Engineer: The target is replication factor A3 from Tremellomycetes: MSRLGPEPRINSRLLSQFKGQTVRLTVKVVKLNGDTATVEASDGGPIGVVLPRDIHIEDPFVELIALVKDDLSVRALTNINLGKNIDMKAVDALVTLSNSSKGVGVLC

The starting minibinder is: SKDEEEIKLAKKLMKRLASLGGVSSMNYLVNLLDQGKEEEVKEAFRKHPHHFYLFFQLYKFLKSFQ

Co-folded model of the target and the binder:
Amino acid sequence: MSRLGPEPRINSRLLSQFKGQTVRLTVKVVKLNGDTATVEASDGGPIGVVLPRDIHIEDPFVELIALVKDDLSVRALTNINLGKNIDMKAVDALVTLSNSSKGVGVLC
Amino acid sequence: SKDEEEIKLAKKLMKRLASLGGVSSMNYLVNLLDQGKEEEVKEAFRKHPHHFYLFFQLYKFLKSFQ
């Protein structure tokens, strides 16, 4: 049920450029602690995640629509469970291309 | 040029994704997409549906240069 949407696809290195914005992140779940998680973005960078009660992470890999906070953690708004063994190098290439001048307006 | 580097990156990753889906030729899958046969390409990625999404995004990126 992944949907195309207006949210820019980013990785951990881009977080600081998107403070206060809602973004799309493909992440590997590293640790889950009730209402928080530590995840690894497509570039390998760790991200802290705040999980409201209605967010249910069930797979090792998920896509998040999330608000970037000033401390560079994110608050999850929705998640899509992606299963196992996602190719994060391919995801990170898509991040790079979708934030290039040619990719903006073509990719999400 | 930047366009050439981005095209090379997209093709490299599409080849990698095709291989992970058990298809030795990305051009076979690209030809299916060119014919509008998305469901056949989805079948190649049935074990990792998100890899179909990634492959299709990269395909659209390549088509933006044509």

Analyst: All structures here, and all verdicts on whether binding rises, falls or holds, are computed rather than measured.

Engineer: What does L54F do in the binder's fourth helix?

Analyst: Predicted binding stays about the same. Leucine rests against target V91. Phenylalanine keeps that contact and reaches target L94, which binder L58 now meets too. The added hydrophobic contact brings no clear benefit, so the starting design remains our reference.

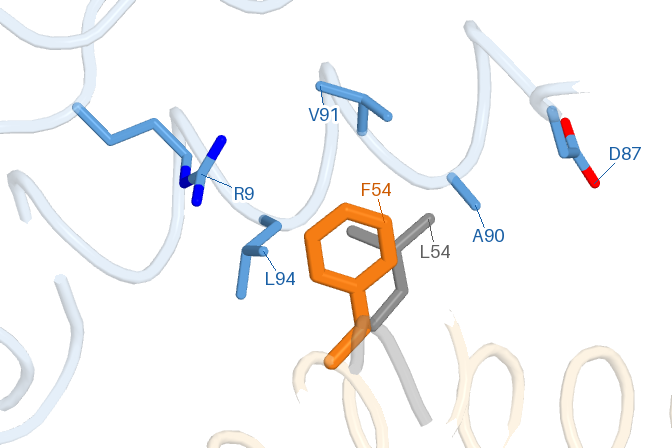
L54F near target V91 and L94, with the old side chain gray, the new one orange and target residues blue. These views use one predicted model apiece and draw its polar contacts as dashes; a bond that most other predictions lack is treated as absent in the text.

Engineer: And E6T, in the first helix?

Analyst: It is expected to leave affinity essentially unchanged. Glutamate lies against target L97, but the threonine variant cannot be placed reliably, so its contacts offer no explanation. The reference keeps E6.

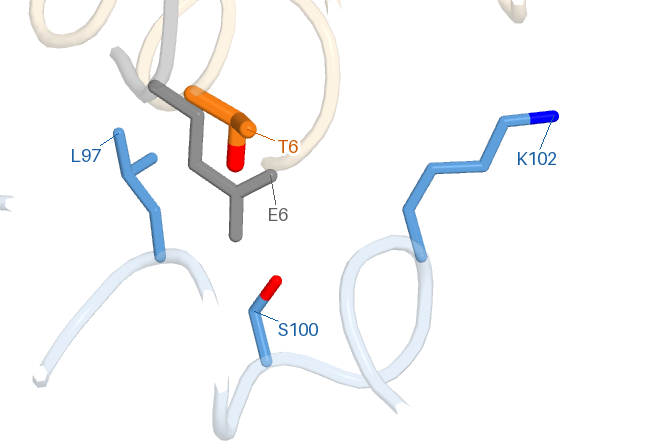
E6T with target L97, S100 and K102.

Engineer: How about H50F, in the fourth helix?

Analyst: That is predicted to boost binding. Histidine sits against target L82 and I86, and phenylalanine holds both while adding target T26. A nonpolar ring probably suits this largely hydrophobic patch better than a polar one. This variant becomes the reference.

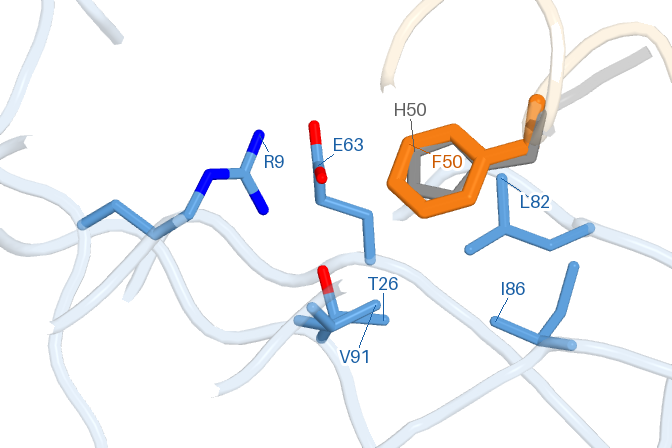
H50F among target T26, L82 and I86.

Engineer: What happens with F65D, at the end of that helix?

Analyst: Predicted affinity holds roughly steady. The ring leans on target K102, whereas aspartate finds no lasting partner, despite its opposite charge to the lysine. Elsewhere, binder L13 gains target K89 and binder L9 loses target L97. The ring seems to contribute little, though the reference retains it.

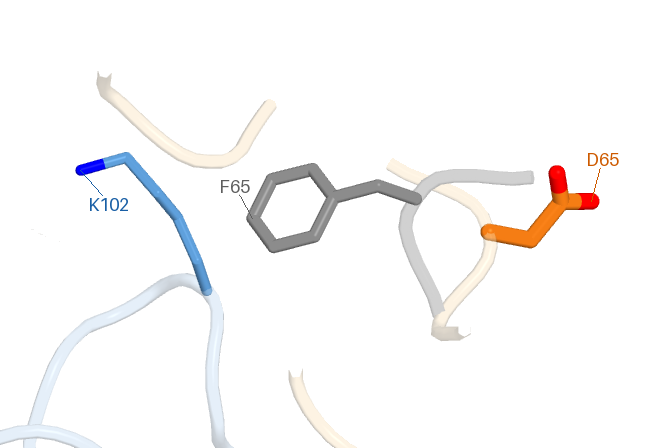
F65D beside target K102.

Engineer: The next round tries Y53W, also in the fourth helix.

Analyst: The variant is a poorer predicted binder. Tyrosine hydrogen-bonds to target R9. Tryptophan instead presses against target R9, L94 and C108, and binder L54 also reaches L94. The extra packing apparently fails to make up for the tyrosine's polar interaction, so Y53 stays.

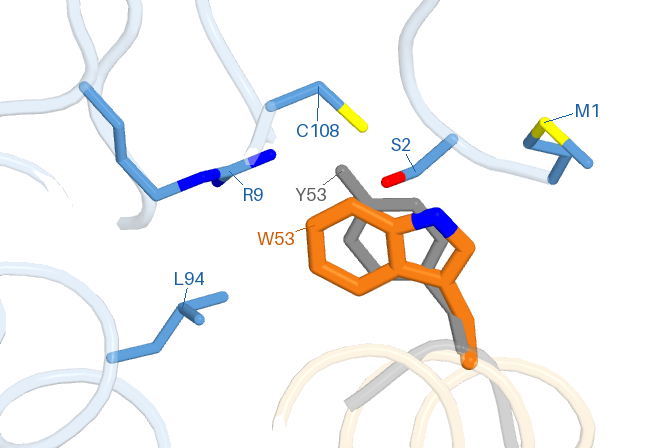
Y53W with target R9, L94 and C108.

Engineer: What about R16Y, in the first helix?

Analyst: It is expected to reduce affinity. Arginine forms a salt bridge with D87, in a target loop. Tyrosine still touches and hydrogen-bonds to D87, but lacks the charge. Binder L17, L20 and H51 also lose contact with target A90, D87 and I86 respectively, although binder L58 gains target L94. Both the missing charge and the looser packing may matter, and R16 is kept.

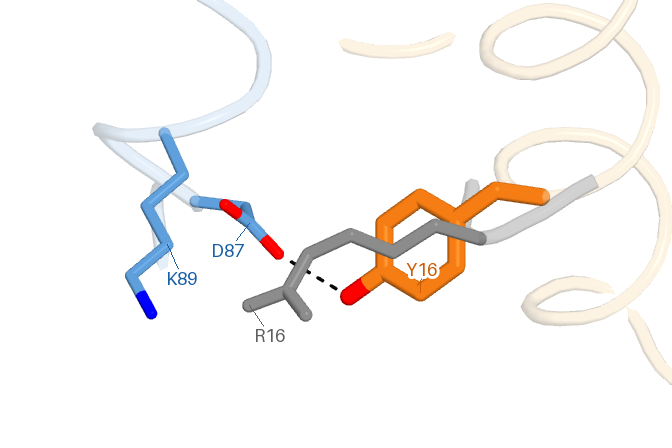
R16Y near target D87 and K89.

Engineer: Back at binder position 50, how does F50W fare?

Analyst: The modelled interface deteriorates sharply. Phenylalanine fits against target T26, L82 and I86, while the tryptophan variant has no dependable bound arrangement. The larger ring may be too bulky for the patch, but that is only an inference. F50 remains.

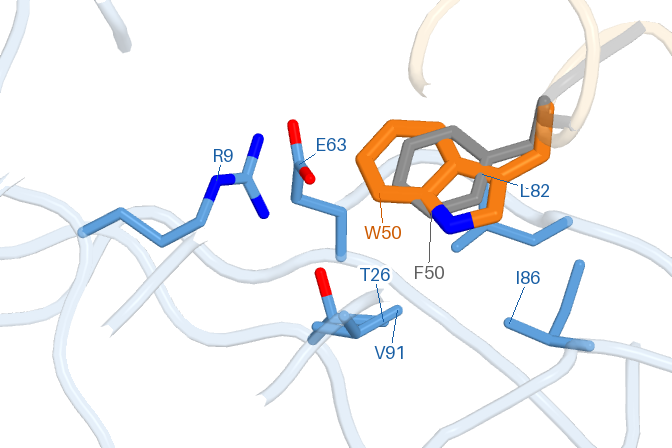
F50W overlaid on the reference pose, near target T26, L82 and I86.

Engineer: And L58R, further along the fourth helix?

Analyst: It is expected to hurt badly. Leucine only grazes target L97, and with arginine the binder's placement becomes uncertain. A plausible reason is the cost of pushing a charge against a hydrophobic stretch of target helix. The reference is unchanged.

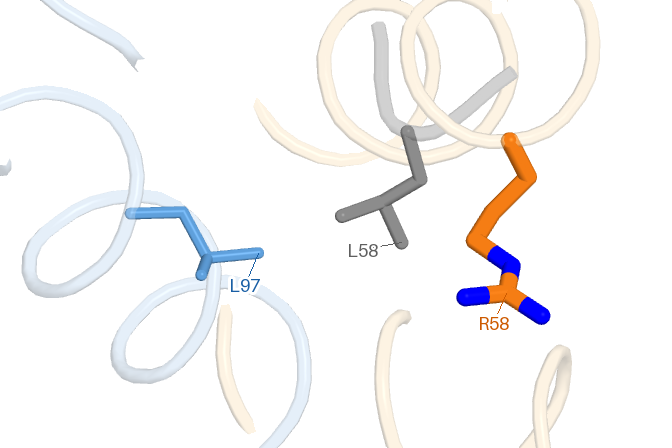
L58R superimposed on the reference pose, beside target L97.

Engineer: What does F61N do, one helical turn later?

Analyst: It is predicted to diminish binding. The ring spans target L97, K102, G103 and L107, of which asparagine keeps only L107. Binder L9 loses target L97 and binder S64 loses target V106, while binder Y53 gains packing against target R9. A small polar side chain seems unable to cover this surface, so F61 stays.

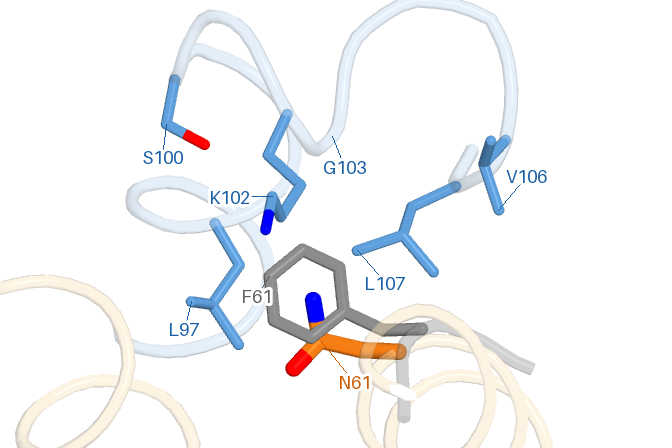
F61N among target L97, K102, G103 and L107.

Engineer: How does L9W, in the first helix, compare?

Analyst: It is about an equal predicted binder. Tryptophan keeps leucine's contacts with target A93 and L97 and adds T96, while binder F61 slips off target G103. There appears to be room for a large ring but little reward, and the reference keeps leucine.

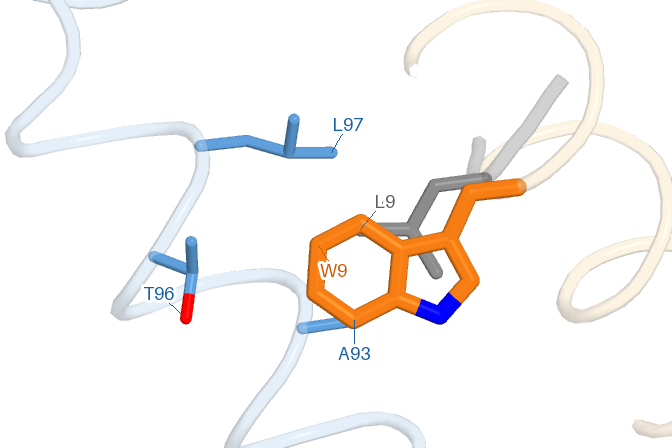
L9W with target A93, T96 and L97.

Engineer: This round's substitution is A44Y, in the third helix.

Analyst: That is expected to hurt. Neither residue makes a stable contact with the target, so the effect is probably indirect. Binder L20, F50 and H51 lose target D87, T26 and I86 respectively. Meanwhile, binder K42 meets target L4, and binder K60 hydrogen-bonds to the backbone of target V106. The binder may be settling into a less favorable position, and A44 is retained.

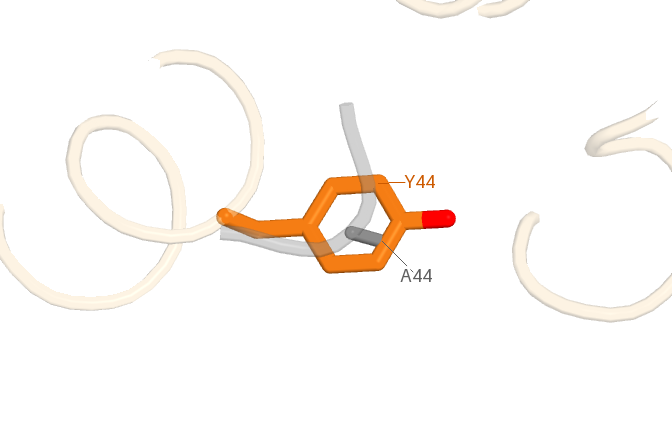
A44Y with the earlier binder overlaid on the new pose and no target residue near enough to draw.

Engineer: What about F50D?

Analyst: It is a far poorer predicted binder and is set aside. Phenylalanine's fit against target T26, L82 and I86 gives way to a complex too uncertain to interpret. Burying a carboxylate there would likely be costly. Taken with histidine and tryptophan, this suggests the site selects for both size and nonpolar character.

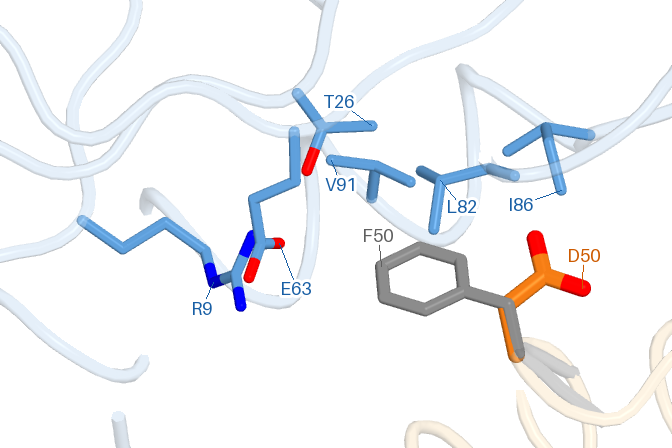
F50D laid over the reference pose, near target T26, E63, L82 and I86.

Engineer: And Y53V?

Analyst: The modelled interface deteriorates. Valine gives up the hydrogen bond to target R9 and has no consistent partner. Binder L54 and Q57 lose target V91 and L94 respectively, though binder L58 picks up L94. Since both a larger and a smaller replacement fall short, tyrosine's reach and hydroxyl probably matter. It stays.

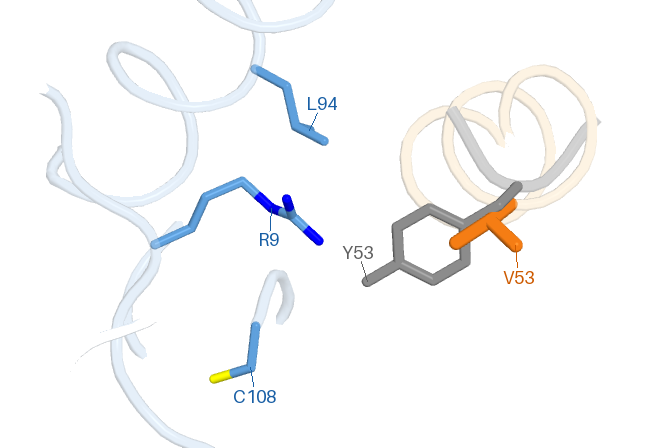
Y53V near target R9, L94 and C108.

Engineer: What comes of L58F?

Analyst: It is expected to enhance affinity greatly. Where leucine merely brushes target L97, phenylalanine lies across A90, A93, L94 and L97 on the target helix. Binder L54 also gains target A90 and L94, while binder S64 loses target V106. The ring likely fills an underused hydrophobic space, which would also fit arginine's poor showing. L58F joins H50F in the reference.

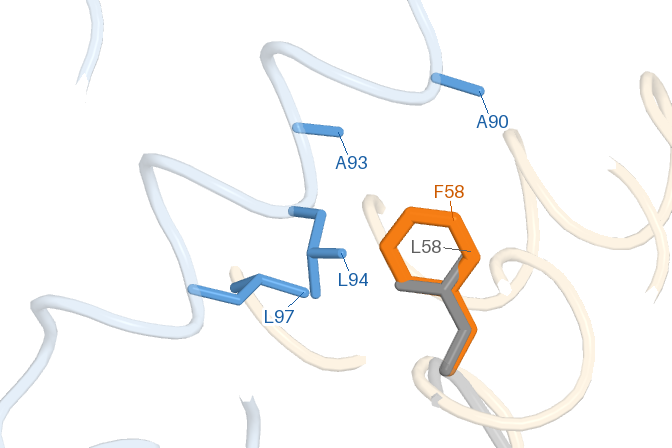
L58F with target A90, A93, L94 and L97.

Engineer: On that background, what does R16H do?

Analyst: It is predicted to diminish binding. Histidine hydrogen-bonds to target D87, but arginine's packing and salt bridge disappear, as does a salt bridge between binder D3 and target K102. As with tyrosine, a hydrogen bond seems an inadequate replacement for the charge pair. The reference keeps R16.

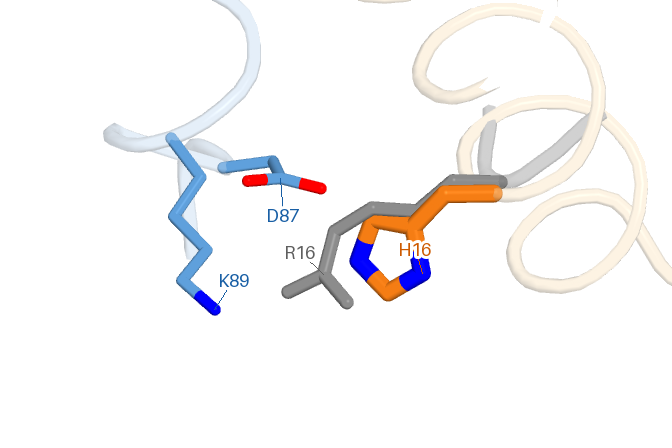
R16H beside target D87 and K89.

Engineer: And L13M, in the first helix?

Analyst: That is expected to help, and it is carried forward. Both side chains sit against target A90 and A93, so the contacts don't explain the gain. Flexible, unbranched methionine may simply fit more closely over these small alanines.

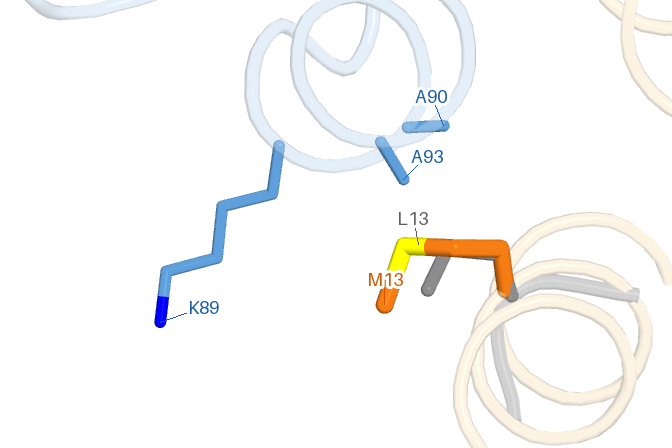
L13M near target K89, A90 and A93.

Engineer: Which design ranks highest overall?

Analyst: The one combining H50F, L58F and L13M, a far better predicted binder than the start, with a confidently modelled interface: SKDEEEIKLAKKMMKRLASLGGVSSMNYLVNLLDQGKEEEVKEAFRKHPFHFYLFFQFYKFLKSFQ

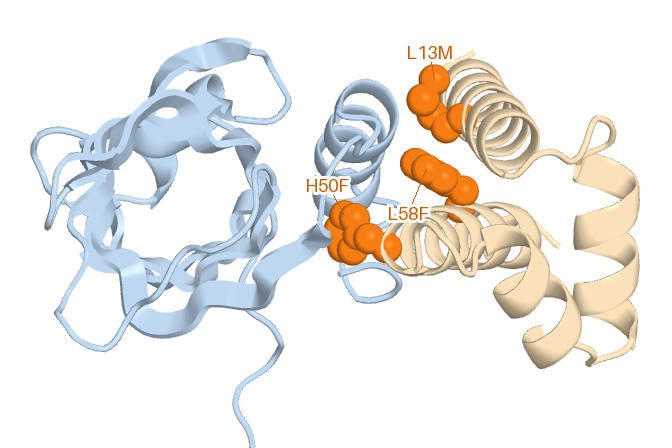
The whole final complex, with the target pale blue, the binder pale orange and binder M13, F50 and F58 as orange spheres.

Engineer: So what does this target want from a binder?

Analyst: The predictions favor hydrophobic cover for the target helix from A90 to L97, with phenylalanine at binder position 58 and methionine at 13, supported by L9 and L54. They also favor phenylalanine at 50, against target T26, L82 and I86, and at 61, spanning target L97 and the following loop.

Among polar contacts, they prefer arginine at 16, paired with target D87, whose backbone also hydrogen-bonds to binder H51. Tyrosine is preferred at 53, hydrogen-bonding to target R9 in earlier designs and to the backbone of target C108 in the final one.

Binder positions 6, 9, 54 and 65 tolerate the substitutions tried. The predictions most strongly disfavor aspartate or tryptophan at 50 and arginine at 58. They also argue against losing the charge at 16, the tyrosine at 53 or the ring at 61, and against tyrosine at 44, even though it makes no lasting contact with the target.